# Mutations in a minibinder against a SnoaL-like domain-containing protein

The target is a SnoaL-like domain-containing protein.

Target sequence: MSQEETNKQLAITAYQRIFGDLDATGVDQYMSSTFIQHNPTTPDGPEGVKALLQMLISQGVPKQKIMFKHVVAEGDTVFLHSRYEMAGKEWRFIDIYRIEDGKLAEHWDAMMPMPDERGNNNSMF

Starting binder sequence: SEEEDEKLENAKAAMVQMLKAMAKMHPEHAPKFKKLAKLAEGNSAKEDSEKLNKVLRKALDFLIKVLIQ

Here is the predicted structure of the unmutated complex.
């Protein structure tokens, strides 16, 4: 299996464990102790991800099977296009992870919830 | 329970940090983000977990409203 295929499987497994299963032990297992967060609304580091999980749990976000539409790897970077349910809305995420030493080391994202008014009738997925 | 209260306090801390970040990113909404942050900080899970959770929901709803504009 290529390094890129290994990185894709790591990112998929980690994302499901952490954000699908809402399992903070997945942060310890899959994220670097020096994890770098680029979403300006999210606390930095692996502890920032654990805190985000507690907020999601407190607000009734369900454990869920993450649907991945597209997963692409280029070098040490993986792009995940997924559907996520949060705050009574369906969201579409693009999450980008840099992999280093078999761990998620760095993260960027873009996301969009289903808006109340739409310019077309196509699914956001 | 003490475990439930601790988890809710952790959620509060994360929300307060997110609200402060949003205030910086959205100057036009900064007063309300800061007000919600102070409101969350002024509540504790141990004293009234239901009230704190309602405050966190109000903060989350406004945060999402700004994000989808």
């Amino acid at each position: 299996m290529s390094q890129e295929e290994t990185n894709k499987q790591l990112a998929i497994t980690a994302y499901q464990r952490i954000f699908g299963d809402l399992d903070a032990t997945g942060v310890d297992q899959y994220m670097s102790s020096t994890f770098i967060q680029h979403n300006p609304t999210t606390p930095d580091g692996p502890e920032g991800v654990k805190a985000l999980l507690q907020m999601l749990i407190s607000q009734g976000v369900p454990k869920q099977k993450i649907m991945f539409k597209h997963v692409v790897a280029e070098g040490d970077t993986v792009f995940l296009h997924s559907r996520y349910e949060m705050a009574g809305k369906e969201w579409r995420f693009i999450d980008i992870y840099r992999i280093e030493d078999g761990k998620l080391a760095e993260h960027w994202d873009a996301m969009m919830p289903m808006p109340d008014e739409r310019g077309n009738n196509n699914s956001m997925f | 329970s003490e475990e439930e209260d601790e988890k809710l306090e952790n959620a509060k801390a994360a929300m307060v940090q997110m609200l402060k970040a949003m205030a910086k990113m959205h100057p036009e909404h900064a007063p309300k983000f800061k007000k919600l942050a102070k409101l969350a900080e002024g509540n504790s899970a141990k004293e009234d977990s239901e009230k704190l959770n309602k405050v966190l929901r109000k903060a989350l709803d406004f945060l999402i409203k700004v994000l989808i504009q």

All structures and effects on binding described here come from calculation rather than experiment.

## Step 1: A11H

Replacing the binder's A11 with histidine lowers predicted affinity. The alanine, on helix 1, rests against target Q54 and M55, whereas the histidine variant cannot be placed with confidence. A bulky ring may not fit where a methyl group does, though there are no reliable contacts to confirm this. The starting design remains the parent sequence.

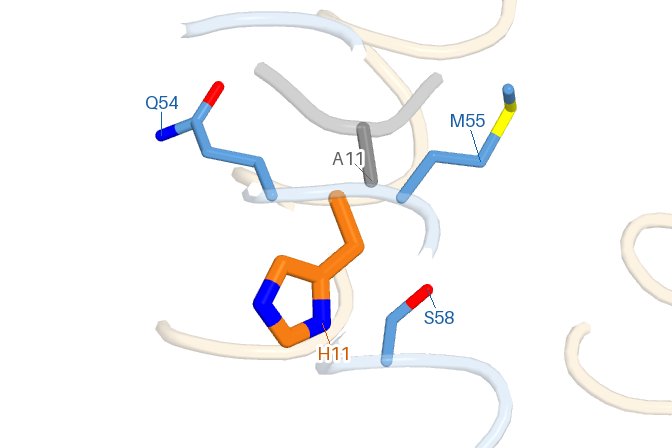
A11H beside target Q54, M55 and S58, with the old side chain in gray, the new one in orange and target residues in blue. These views use one predicted model apiece and draw its polar contacts as dashes; a bond that most other predictions lack is treated as absent in the text.

## Step 2: L56M

The mutation L56M, on binder helix 3, ranks about level with the parent sequence. Leucine only grazes target S58 and Q59, and methionine extends that faint contact to M55. Elsewhere, binder N53 loses its hydrogen bond to target Q59. Either hydrophobic side chain seems adequate at this edge of the interface, and leucine stays.

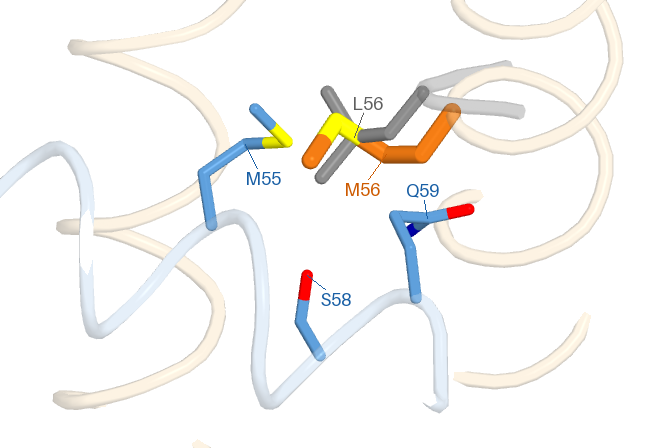
L56M with target M55, S58 and Q59.

## Step 3: M25Q

On binder helix 1, M25Q is predicted to be harmless, though no improvement. Methionine lies against P40 and T41 in a target loop, while glutamine keeps only the P40 contact. Glutamine is more polar but similar in length, which may let it cover enough of the same surface. The mutation is not carried forward.

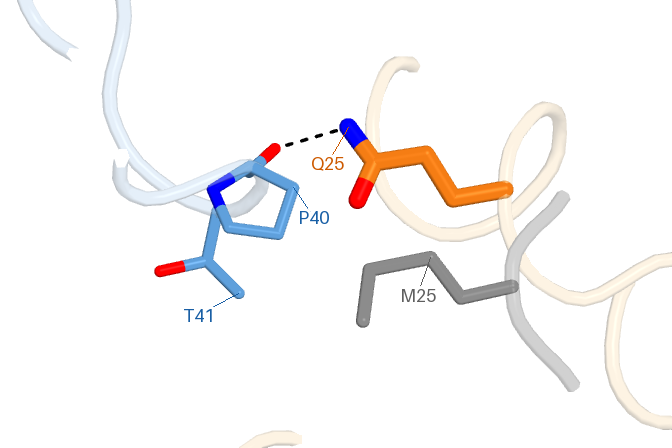
M25Q next to target P40 and T41.

## Step 4: L60W

With L60W on binder helix 3, predicted affinity is far higher. Leucine meets target M55 and Q59. Tryptophan keeps both and also reaches target L56, V61 and A87. Farther along the helix, binder I64 gains contact with target A87 and binder I68 with target K89, while the hydrogen bond from binder N53 to target Q59 disappears.

The broad indole ring probably covers a largely hydrophobic patch that leucine leaves partly open, and burying that surface could easily outweigh a lost hydrogen bond. L60W becomes part of the parent sequence.

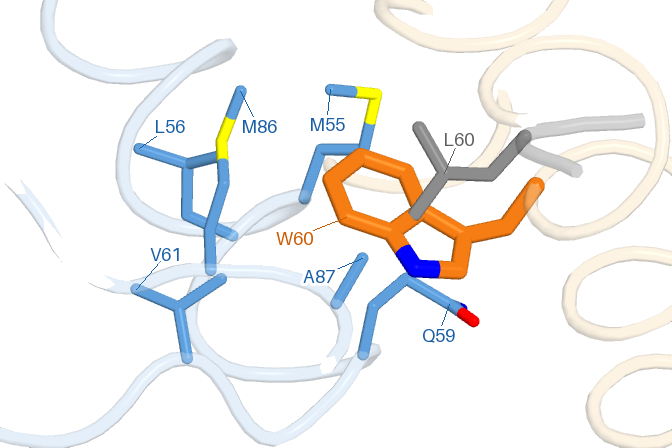
L60W among target M55, L56, Q59, V61, M86 and A87.

## Step 5: R57L

The calculation strongly disfavors R57L on binder helix 3. Arginine lies along target Q59 and donates a hydrogen bond to its backbone. Leucine is shorter, has no side-chain donor and hardly reaches Q59. Losing both the polar anchor and the packing is the likely cost, so R57 is retained.

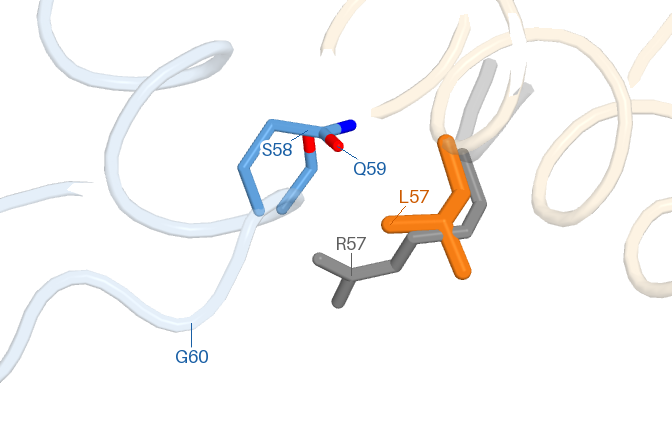
R57L near target S58, Q59 and G60.

## Step 6: M25N

Asparagine in place of binder M25 ranks far lower than the parent sequence. Methionine's packing against target P40 and T41 dwindles to a glancing touch. Glutamine carries the same amide and is tolerated in step 3, so the trouble is more plausibly asparagine's shorter reach than its polarity, although the two are tested in different parent sequences. Asparagine also tends to destabilize helices. M25 stays.

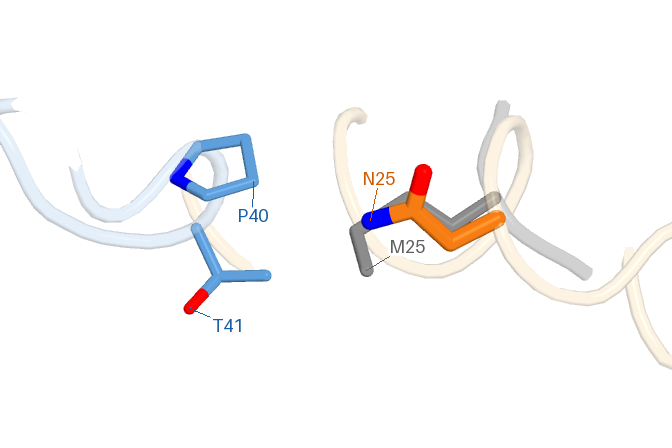
M25N alongside target P40 and T41.

## Step 7: A11T

The binder mutation A11T is inferior by the score. Threonine holds on to target M55 but gives up alanine's contact with Q54. Binder N10 also loses target Q54, and binder W60 loses target A87. Taken with the histidine result, this suggests a tight spot where extra bulk shifts the way the binder sits. Alanine is kept.

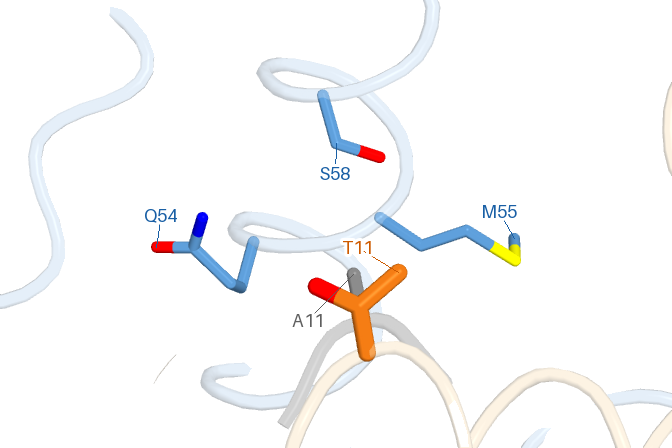
A11T with target Q54, M55 and S58.

## Step 8: R57W

Predicted affinity is much lower when binder R57 becomes tryptophan. Arginine hydrogen-bonds to the backbone of target Q59, but the variant yields no trustworthy arrangement to compare with it. Since leucine also fares badly, the position appears to need arginine's flexible reach and polar tip more than hydrophobic bulk. The parent sequence is unchanged.

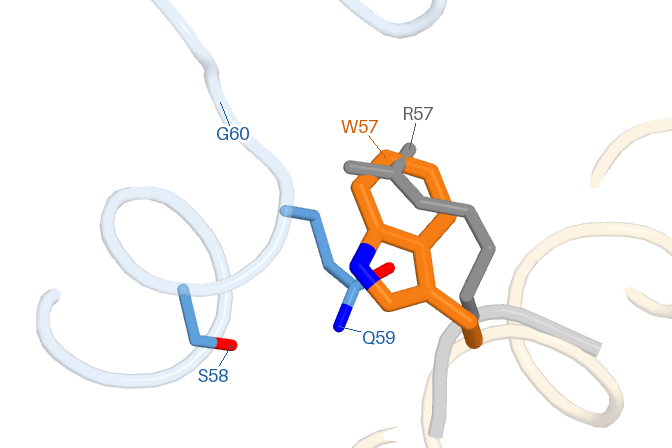
R57W beside target S58, Q59 and G60.

## Step 9: W60S

Changing binder W60 to serine is predicted to be very harmful. Tryptophan spans target M55, L56, Q59, V61 and A87, and with serine the modelled placement becomes uncertain. A small polar side chain presumably cannot cover this patch, in line with the advantage of tryptophan over leucine. W60 remains.

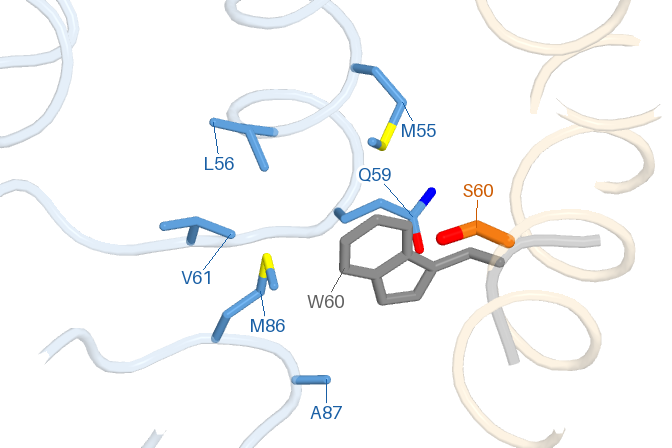
W60S among target M55, L56, Q59, V61, M86 and A87.

## Step 10: A14L

A14L, on binder helix 1, ranks far below the parent sequence. Leucine touches target A51 and M55 just as alanine does, while binder A11 loses contact with target Q54. That modest change does not by itself explain so large a drop. One possibility is that the larger side chain wedges the binder and target helices apart. A14 is retained.

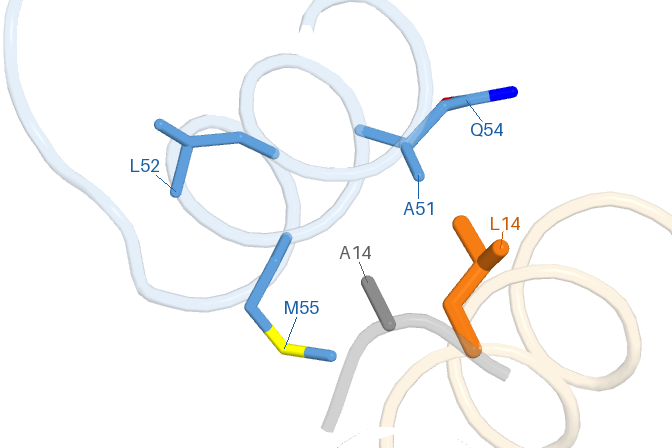
A14L facing target A51, L52, Q54 and M55.

## Step 11: Q17H

The calculation favors Q17H on binder helix 1. Glutamine contacts target P43, and histidine contacts both P43 and its neighbor T42. A flat imidazole ring may settle against this loop more fully than an amide does, while remaining polar enough to tolerate water. Q17H joins L60W in the parent sequence.

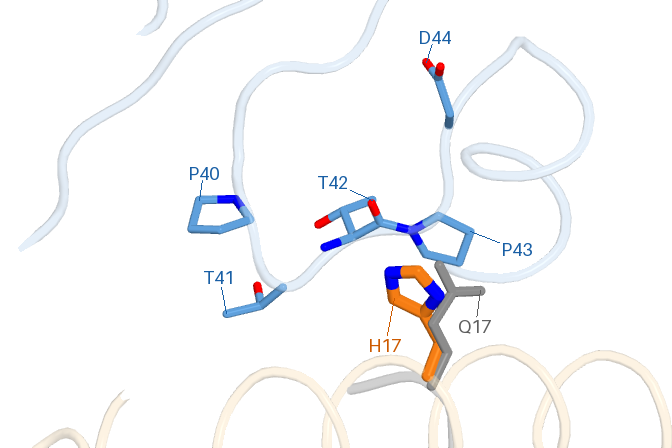
Q17H with target P40, T41, T42, P43 and D44.

## Step 12: K7F

Phenylalanine in place of K7, early in binder helix 1, gives lower predicted affinity. Lysine rests on target Q54, and the ring additionally reaches target I57 and S58. Binder N10 gains a hydrogen bond to target Q54, but binder A11 loses its contacts with target Q54 and M55. The added contacts may come at the price of the close fit around A11, so touching more residues need not help. K7 stays.

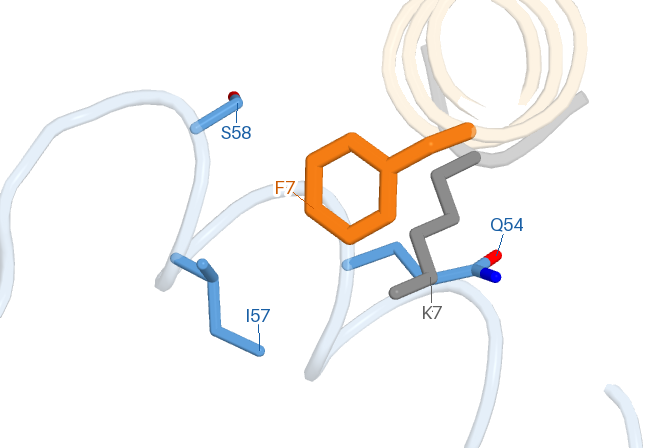
K7F near target Q54, I57 and S58.

## Step 13: L56E

The mutation L56E on binder helix 3 is far inferior by the score. The leucine only brushes target Q59, and the glutamate variant has no dependable modelled position, so direct contacts offer little explanation. Because methionine is tolerated here, hydrophobic character may matter, perhaps for holding the binder's own helices together or because a charge is costly to bury. Leucine is kept.

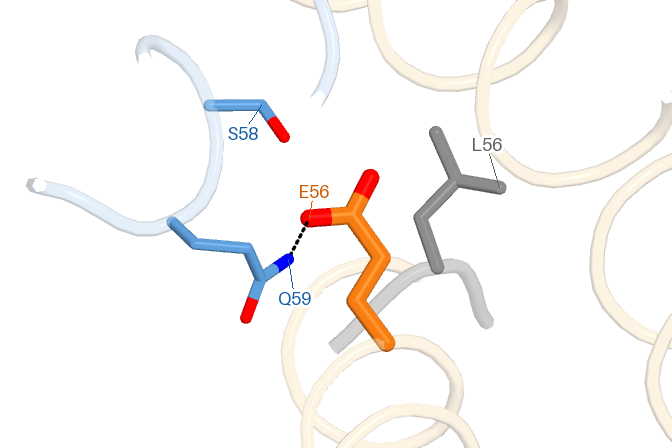
L56E next to target S58 and Q59.

## Step 14: N10M

N10M, on binder helix 1, is predicted to be helpful. Asparagine contacts only target Q54, whereas methionine stretches across K50, A51 and Q54. Its flexible nonpolar chain probably suits the alanine methyl group and the hydrocarbon portions of the lysine and glutamine. Methionine is also a better helix former. The parent sequence takes on N10M.

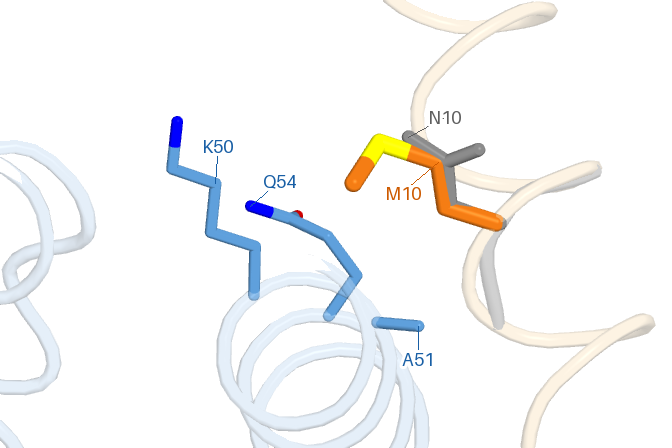
N10M alongside target K50, A51 and Q54.

## Step 15: K7R

Predicted affinity is essentially unchanged by the binder mutation K7R. Arginine leans on target Q54 as lysine does. Both are long, flexible and positively charged, which may be why they are interchangeable where the rigid phenylalanine is disfavored. The parent sequence keeps lysine.

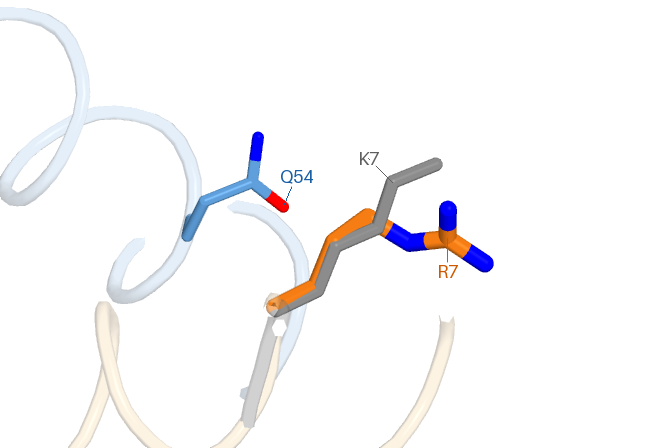
K7R beside target Q54.

## Step 16: M15L

On binder helix 1, M15L ranks about the same as the parent sequence. Leucine preserves the contact with target M55, although binder M18 loses target T41 and binder W60 loses target L56. Those losses carry no evident penalty, and a medium-sized hydrophobic side chain seems to suffice here. The mutation is not adopted.

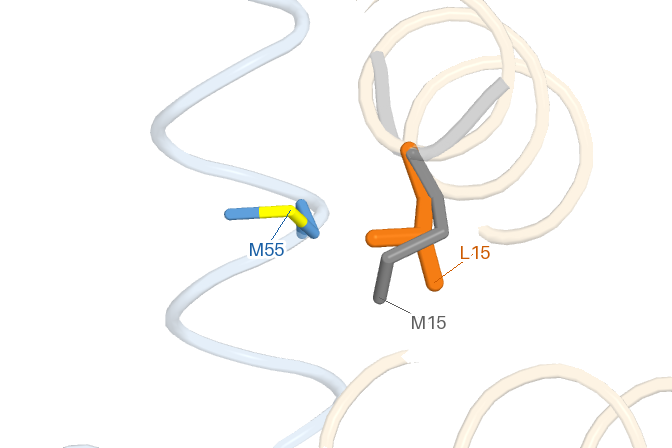
M15L with target M55.

## The design with N10M, Q17H and L60W

The best design overall carries these three mutations and ranks far higher than the start, with a confidently predicted interface.

Final binder sequence: SEEEDEKLEMAKAAMVHMLKAMAKMHPEHAPKFKKLAKLAEGNSAKEDSEKLNKVLRKAWDFLIKVLIQ

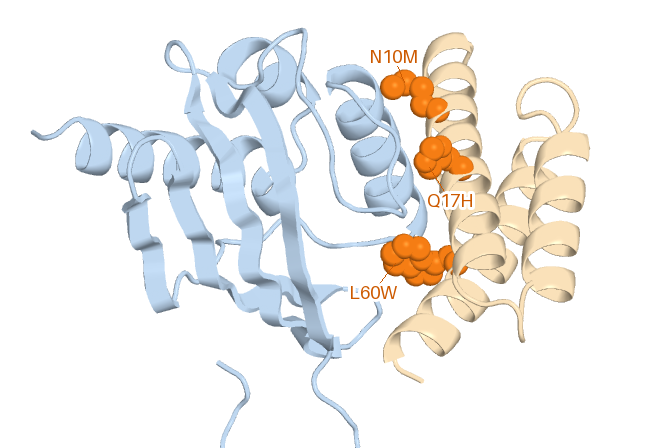
The whole final complex, with the target in pale blue, the binder in pale orange and the side chains of N10M, Q17H and L60W as orange spheres.

## What this target wants from a binder

On binder helix 3, the predictions favor a large aromatic side chain at position 60. Tryptophan there gives the largest predicted gain and, in the final model, covers target M55, L56, Q59, V61, M86 and A87. Arginine is favored at binder position 57, where it hydrogen-bonds to the backbone and side chain of target Q59. Binder position 56 accepts leucine or methionine. Binder I64, L67 and I68 extend the interface over target A87, K89, W91 and P113, but no mutation tests them.

On binder helix 1, the predictions favor small alanines at positions 11 and 14, close against the target helix that bears M55. Around them, hydrophobic side chains do well: methionine at 10, and methionine or leucine at 15. Lysine or arginine suits binder position 7. Toward the target loop from P40 to P43, the preference is for histidine at binder position 17 and a long side chain, methionine or glutamine, at 25.

The binder changes to avoid, according to the calculation, are added bulk at 11 or 14, phenylalanine at 7, the shorter asparagine at 25, a negative charge at 56, hydrophobic replacements for R57 and a small polar residue at 60. Broader contact appears to help as long as it preserves the close fit of helix 1 and the hydrogen bond to the backbone of target Q59.